The target was a YceI family protein from Crocinitomicaceae.

Target sequence: MEIKTSNSTVNFTIKKLFFLTVEGKLPGVIGTVNWNENDLSTSNVELQIPLANLDTKNAKRNEHLKQKDFFNVAEYPKIVFSSNEITKENNQFWVNGLLMIAGTTNNIKFPFQLKDGNITGKLSLDRNDFKVGKIPSFIASNIVNITFNCLIS

Starting binder sequence: MWGIIKFSKKDFTFYLYKKGDLAIFRIEYKKLGKSIEVKMKLSEEEALKFFDKIIEWVLEDVQ

The two are predicted to dock like this:
């Protein structure tokens, strides 16, 4: 199964100065999903998210986020996620896998829902674990909140 | 020589001043009536340089 890019969203939020919220969109997610609910050991997810069209509704911020101290898009044009294990616990799916952002790879685990071909969920990341943004936490929070809704078919 | 340095642009006002050994950075956002204050032990040269960086970081999305 493939991700339907035009029907799929990945969004993030970050706090600025503790009381302002910056919202961003990461369009263009592509990937493949092999899904066998009866045997999750054969299921996997491979995703790529291009960063060229990231959109925070502020052109100067969009350009700034692509620079070397942030996403470094010139060198690392895509976020990449590869699943290692998909499990189900108390009617809740979990995925464990490797996430690469700006050349740094970390193992992450997060919950998701799958209903009618839509994979949805939320996770939080500490941007310092990926060395994204050399900015004090009082300017921009370390925690980035991510919401996704991806259609597969 | 440390007085109070004040810079205003858009809805933000930035202050740098000294209290004892500490450089005090204050950022006010008038739209919400909110502010933050950060205290750091810095030389005058370091504090002025950091003050400029704070202004740049805060205002990057309003230029």
């Amino acid at each position: 199964m493939e991700i339907k890019t035009s029907n799929s969203t990945v969004n993030f939020t970050i706090k600025k100065l503790f009381f302002l919220t910056v919202e961003g969109k990461l369009p263009g997610v592509i990937g493949t999903v092999n899904w066998n609910e009866n045997d999750l050991s054969t299921s996997n997810v491979e995703l790529q998210i291009p960063l060229a069209n990231l959109d925070t509704k502020n052109a100067k911020r969009n350009e700034h986020l692509k620079q070397k101290d942030f996403f470094n898009v010139a060198e690392y044009p895509k976020i990449v996620f590869s699943s290692n294990e998909i499990t189900k616990e108390n009617n809740q799916f979990w995925v464990n896998g490797l996430l690469m952002i700006a050349g740094t790879t970390n193992n992450i685990k997060f919950p998701f829902q799958l209903k009618d071909g839509n994979i949805t969920g939320k996770l939080s990341l500490d941007r310092n674990d990926f060395k994204v943004g050399k900015i004090p936490s009082f300017i921009a929070s370390n925690i980035v909140n991510i919401t996704f809704n991806c259609l597969i078919s | 020589m440390w007085g109070i340095i004040k810079f205003s642009k858009k809805d933000f006002t930035f202050y740098l001043y000294k209290k004892g050994d500490l450089a005090i950075f204050r950022i006010e956002y008038k739209k919400l009536g909110k502010s933050i204050e950060v205290k750091m032990k810095l030389s005058e040269e370091e504090a002025l340089k950091f003050f400029d960086k704070i202004i740049e970081w805060v205002l990057e999305d309003v230029q």

All structures and changes in binding described here were computed, not measured.

## Round 1: W57D+V58W

In the binder's helix, W57 lay against target I135, P136 and I139, while V58 touched target L17 and made a backbone hydrogen bond to K16. The sequence containing W57D+V58W was predicted to bind far more loosely, and no reliable pose emerged. A charge facing a hydrophobic loop, added bulk beside L17, or both could have been responsible.

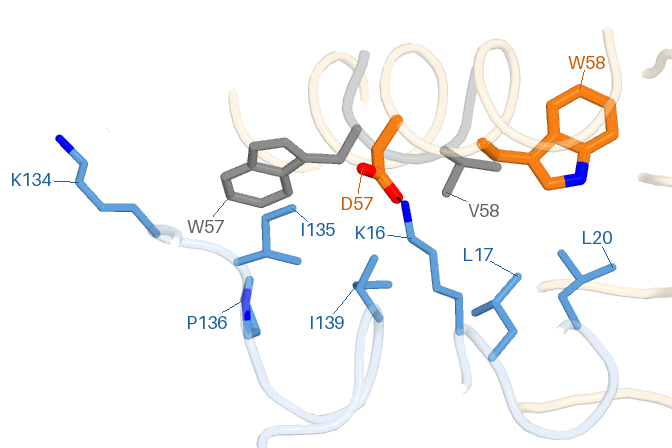
W57D+V58W near target K16, L17, I135, P136 and I139, with old side chains in gray, new ones in orange and target residues in blue. Here and below, any dashes link polar atoms that lie close in one sampled model; a bond that most other predictions lack is treated as absent in the text.

## Round 2: I27D+V62I

Binder I27, on the third strand, rested on target L17, and V62 grazed target N58. With I27D+V62I in place, predicted binding was much worse, and the binder could not be placed with confidence. A carboxylate against leucine seemed the likelier cause, though neither mutation was tried alone.

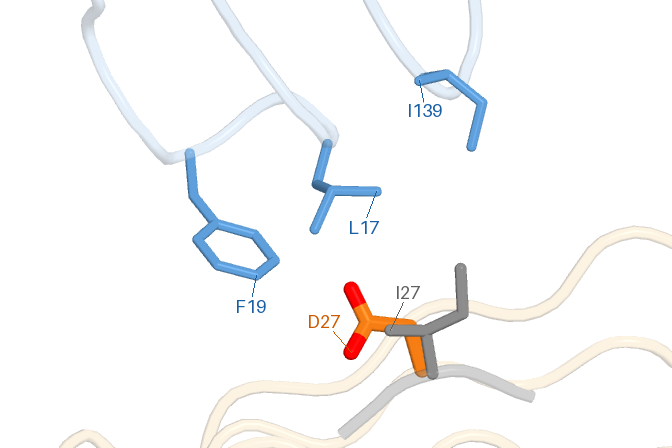
I27D near target L17, F19 and I139, with the variant laid onto the earlier pose.

## Round 3: K34L+Q63D

Binder K34 leaned on target F19, and the terminal Q63 touched target K60. Against the best design so far, K34L+Q63D lost heavily on predicted affinity and gave no dependable pose. The contacts did not explain this, since leucine beside phenylalanine and aspartate beside lysine are both reasonable pairings.

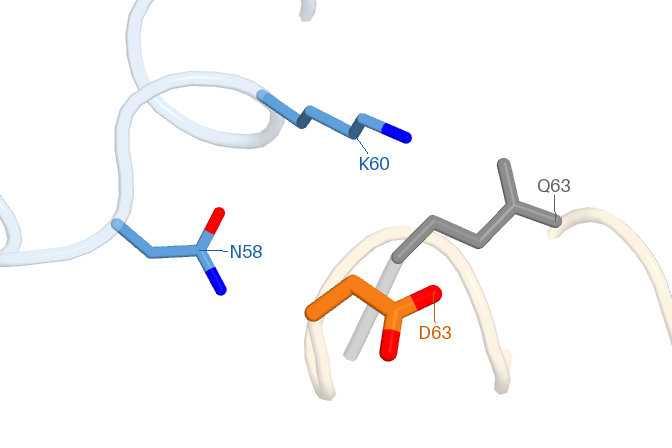
Q63D near target N58 and K60, with the variant laid onto the earlier pose.

## Round 4: L32F+V38L

Binder L32, in a loop, brushed target F19 and L20, while V38, on the fourth strand, met target F138. Modelled binding suffered badly with L32F+V38L, and the pose became uncertain. Both side chains stayed hydrophobic but grew, so crowding at either site was a possible cause.

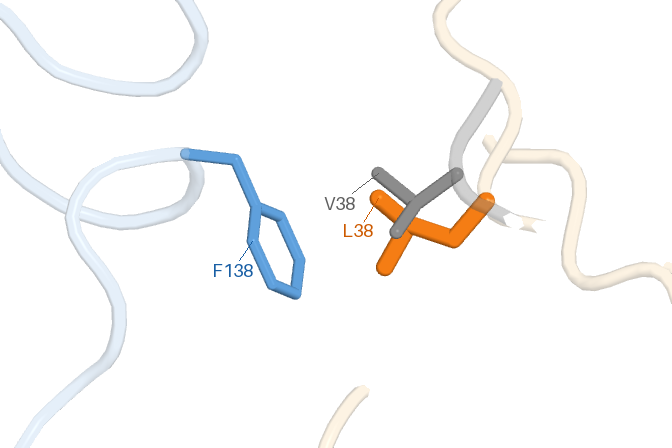
V38L beside target F138.

## Round 5: V58A

Binder V58 touched target L17 and hydrogen-bonded to K16 through its backbone. The sequence containing V58A was predicted to bind far more loosely. Alanine only skimmed those two residues, while binder W57 took over the backbone bond to K16 and I54 reached target I139. The helix seemed to have settled differently without making up for the lost hydrophobic contact with L17.

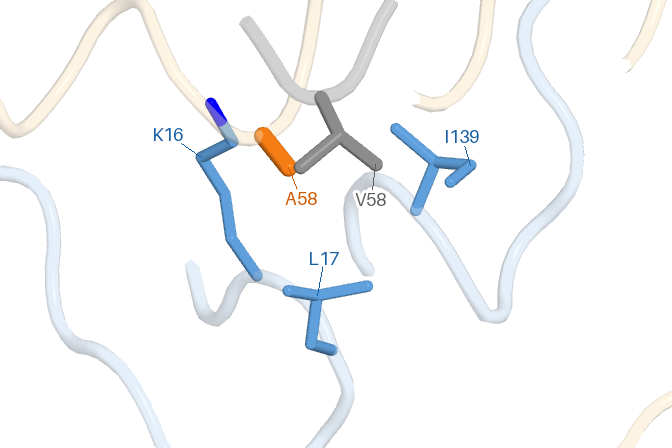
V58A near target K16, L17 and I139.

## Round 6: V38F+W57K

Binder V38 contacted target F138, and W57 covered I135, P136 and I139 in the same target loop. With V38F+W57K, the binder was expected to bind much worse, and no convincing pose was found. Phenylalanine may have crowded F138, and lysine may have been a poor cover for the loop, but the pair could not be separated here.

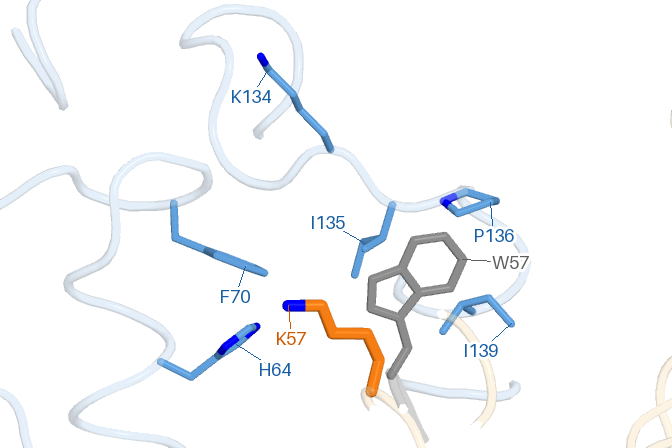
W57K near target K134, I135, P136 and I139.

## Round 7: L48K+E60D

Binder L48 had no lasting contact with the target, while E60 lay against target H64 and hydrogen-bonded to it. The L48K+E60D variant won on predicted affinity and became the best design so far. K48 also stayed clear of the target, and the shorter D60 only grazed H64, so the contacts offered no explanation. Either mutation could have supplied the gain, and both were carried forward.

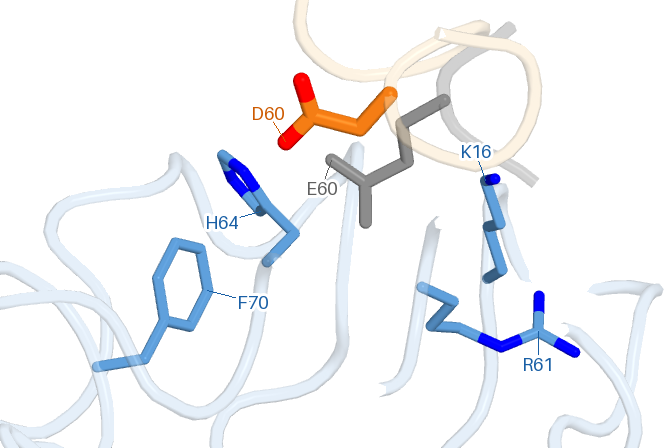
E60D near target K16, R61, H64 and F70.

## Round 8: W57K

Binder W57, the cover for target I135, P136 and I139, was now changed by itself. Predicted binding suffered severely with W57K, leaving no trustworthy pose. A flexible, charged lysine probably could not replace the broad indole ring against these nonpolar residues. This mutation alone might therefore have accounted for round 6.

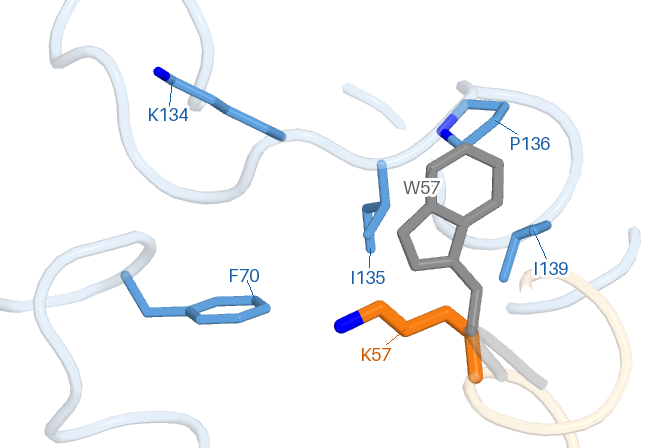
W57K near target F70, I135, P136 and I139.

## Round 9: Y29L+D61Q

Binder Y29 lay against target F19 and L20. Binder D61 formed salt bridges with target K16 and R61, rested against the latter, and made a backbone hydrogen bond to N58. The sequence containing Y29L+D61Q was predicted to bind far more loosely, with no settled pose. It had given up both an aromatic ring and a negative charge, and either loss might have mattered.

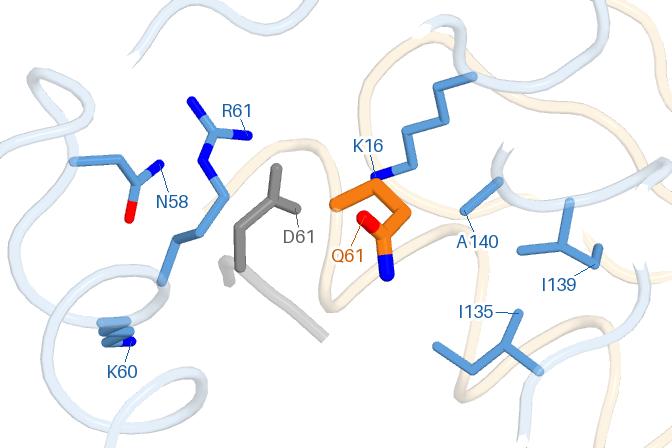
D61Q near target K16, N58, K60 and R61, with the variant laid onto the earlier pose.

## Round 10: D61F

Binder D61, the salt-bridge partner of target K16 and R61, was next replaced alone. With D61F in place, the binder was predicted to bind better, and this became the best design so far.

F61 lay against target H64, L65 and F70, with backbone hydrogen bonds to K16 and R61. Binder V62 took over from V58 in touching target K16 and L17, and Q63 gained a backbone bond to target R61. Burying a ring in this largely nonpolar patch, along with the rearranged helix end, apparently outweighed the salt bridges. Glutamine in round 9 would have offered no such ring.

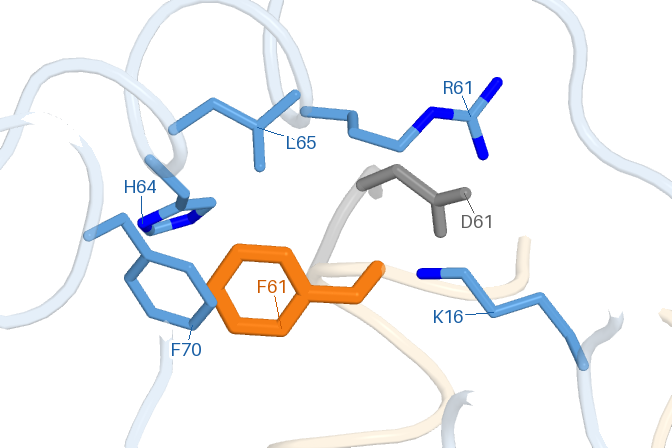
D61F near target K16, R61, H64, L65 and F70, with the old binder laid onto the new pose.

## Round 11: D52N

D52, in the binder's helix, made no regular contact with the target. Against the best design so far, D52N roughly tied on predicted affinity and was not kept. Asparagine made no contact either, so the charge here seemed to matter little.

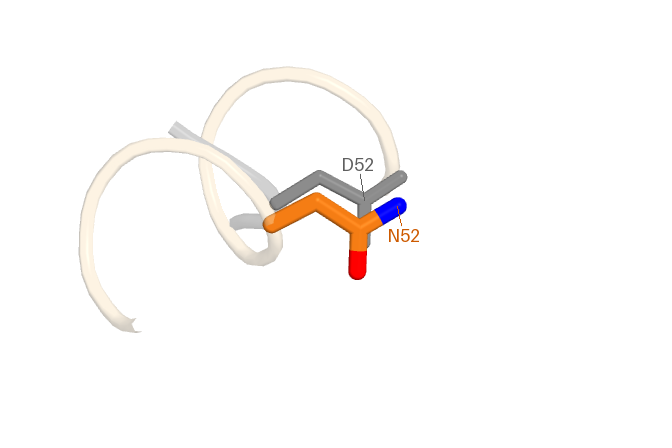
D52N, with no target residue close enough to draw.

## Round 12: K10D

K10 sat in a binder loop without a consistent target partner. Computed binding was essentially unaffected by K10D, and lysine stayed. Aspartate found no partner either, which probably explained why reversing the charge did so little.

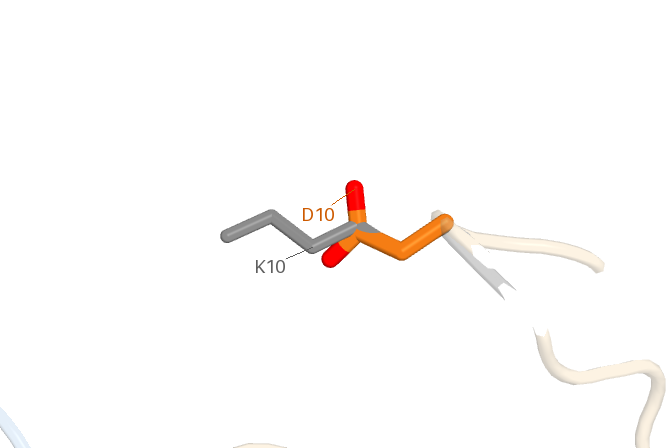
K10D, with no target residue in range to show.

## Round 13: F7Y

F7, on the binder's first strand, had no stable contact with the target. The sequence containing F7Y was predicted to bind about as tightly and was not adopted. Tyrosine preserved the ring, and its hydroxyl gained no lasting target contact.

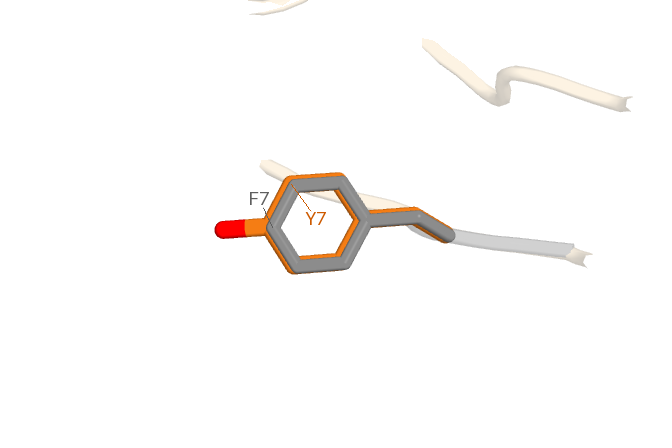
F7Y, with no target residue near enough to appear.

## Round 14: K49E

K49, in the binder's helix, did not engage the target. With K49E, the binder was expected to bind much the same, so the mutation was dropped. Glutamate also stayed out of contact, suggesting another position indifferent to charge.

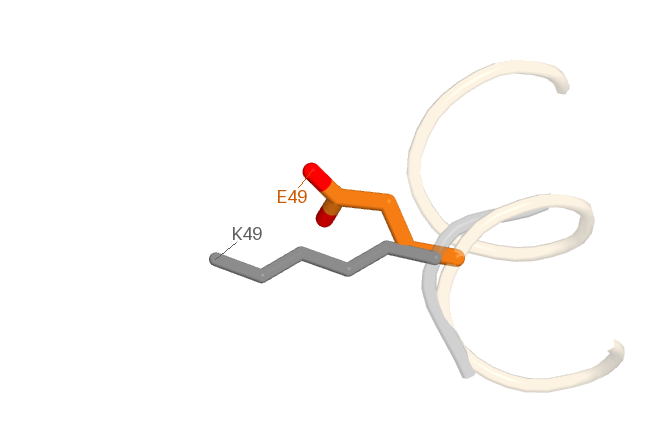
K49E, with no target residue nearby to draw.

## Round 15: V38M+W57I

Binder V38 still met target F138, and W57 still spanned target I135, P136 and I139. The V38M+W57I variant lost by a wide margin on predicted affinity and had no reliable pose. Keeping both positions hydrophobic was not enough. Isoleucine may have been too small for the loop, or methionine a poor fit beside F138.

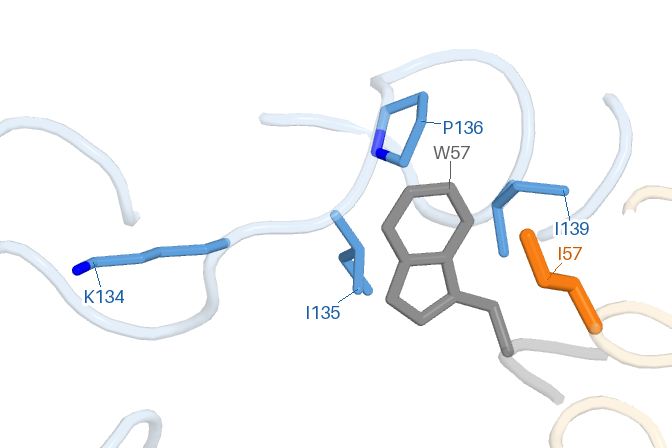
W57I near target K134, I135, P136 and I139.

## Round 16: W57D+D60E

Binder W57 lay on target I135, P136 and I139, while D60 by now touched target H64 and formed a salt bridge with K60. Modelled binding suffered greatly with W57D+D60E.

D57 still reached I135 and I139 but not P136, and E60 kept H64 without the salt bridge. Binder F50 picked up target P136, I54 met I139, and K53 hydrogen-bonded to the backbone of K134. Meanwhile, binder F12 lost target L20, and F61 and Q63 lost their backbone bonds to target K16 and R61, respectively. Removing tryptophan was the likelier cause, given round 8, though D60E may have contributed.

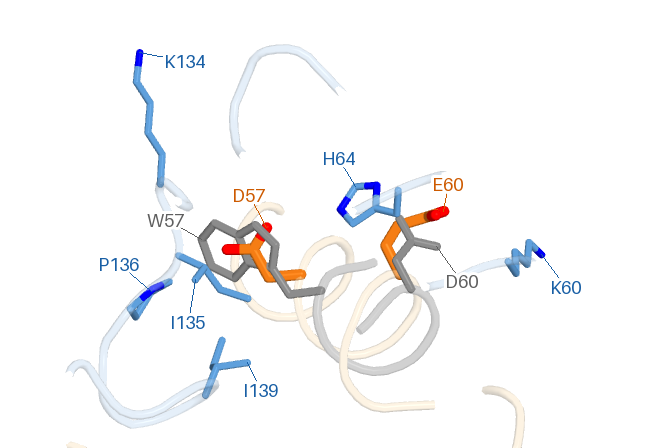
W57D+D60E near target K60, H64, I135, P136 and I139.

## Round 17: L32S+F50W

Binder L32 only brushed target L20, and F50, in the helix, rested on target F138. The sequence containing L32S+F50W was predicted to bind more tightly and became the best design so far.

W50 reached both P136 and F138, while S32 lightly touched F19. Binder M40 also met target F138, although Q63 lost its backbone bond to target R61. Fuller coverage of the hydrophobic loop by the larger ring was a plausible reason, but neither mutation was isolated.

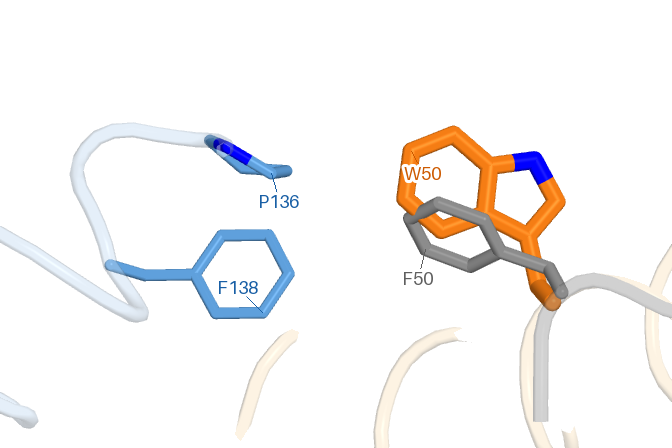
F50W beside target P136 and F138.

## Round 18: V38I

Binder V38 shared target F138 with several neighbours, including I36 on the same strand. With V38I in place, predicted binding was worse, and valine was retained. I38 still touched F138, but I36 no longer did. Even one extra carbon seemed to disturb the fit, consistent with the losses when leucine, phenylalanine or methionine appeared here alongside other mutations.

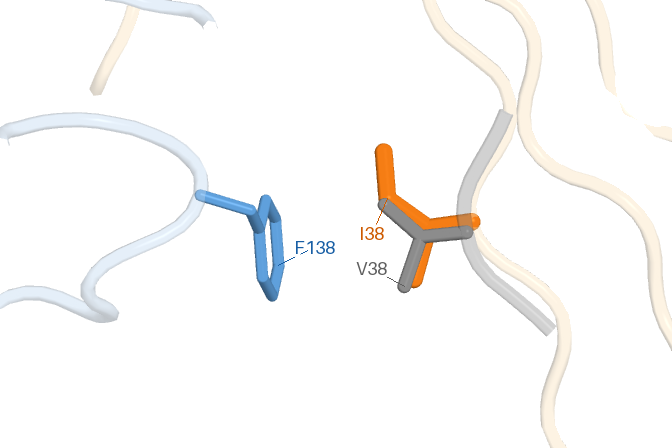
V38I beside target F138.

## The final design

The best design overall came from round 17 and carried L32S+L48K+F50W+E60D+D61F. It was predicted to bind far better than the starting design, with a confidently modelled interface.

Final binder sequence: MWGIIKFSKKDFTFYLYKKGDLAIFRIEYKKSGKSIEVKMKLSEEEAKKWFDKIIEWVLDFVQ

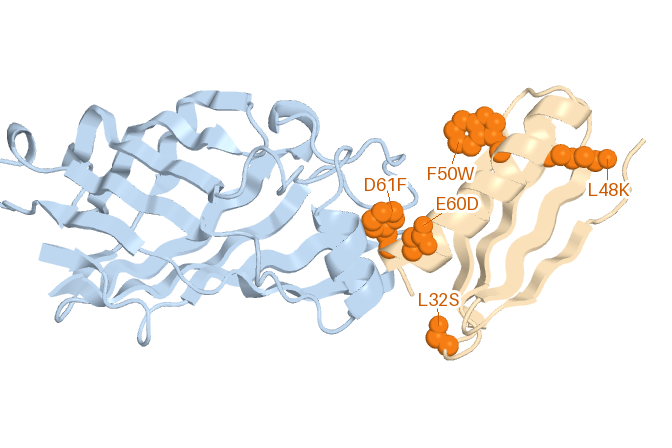
The final complex, with the target in pale blue, the binder in pale orange and side chains that differ from the start as orange spheres.

## What the target wants from a binder

The predictions favored hydrophobic coverage of three target patches. On the loop from I135 to I139, they favored tryptophan at binder position 57, where every variant with a replacement fared far worse. Around target F138, the best design used W50, I36, V38, M40 and I54, with valine preferred over anything larger tried at 38.

The second patch, target L17 to L20, was held by binder F12, I27, Y29, K34, I36 and V62. Nonpolar surface appeared to suit it, although the mutations tried at these positions all came in pairs. Binder V58 was preferred to alanine, at least before D61F rearranged the helix end.

At the third patch, target H64, L65 and F70, the predictions favored phenylalanine at binder position 61 over a salt-bridging aspartate. In the final model, that ring also reached target I135, and backbone hydrogen bonds tied the binder's last residues to target K16, N58 and R61. D60, S32 and K48 belonged to improved designs but had no individual evidence behind them.

The predictions argued against charges facing the hydrophobic patches, a smaller side chain at binder position 57 and extra bulk at 38. The mutations tried at binder positions 7, 10, 49 and 52 made little difference, although K10 ended up near the like-charged target K60.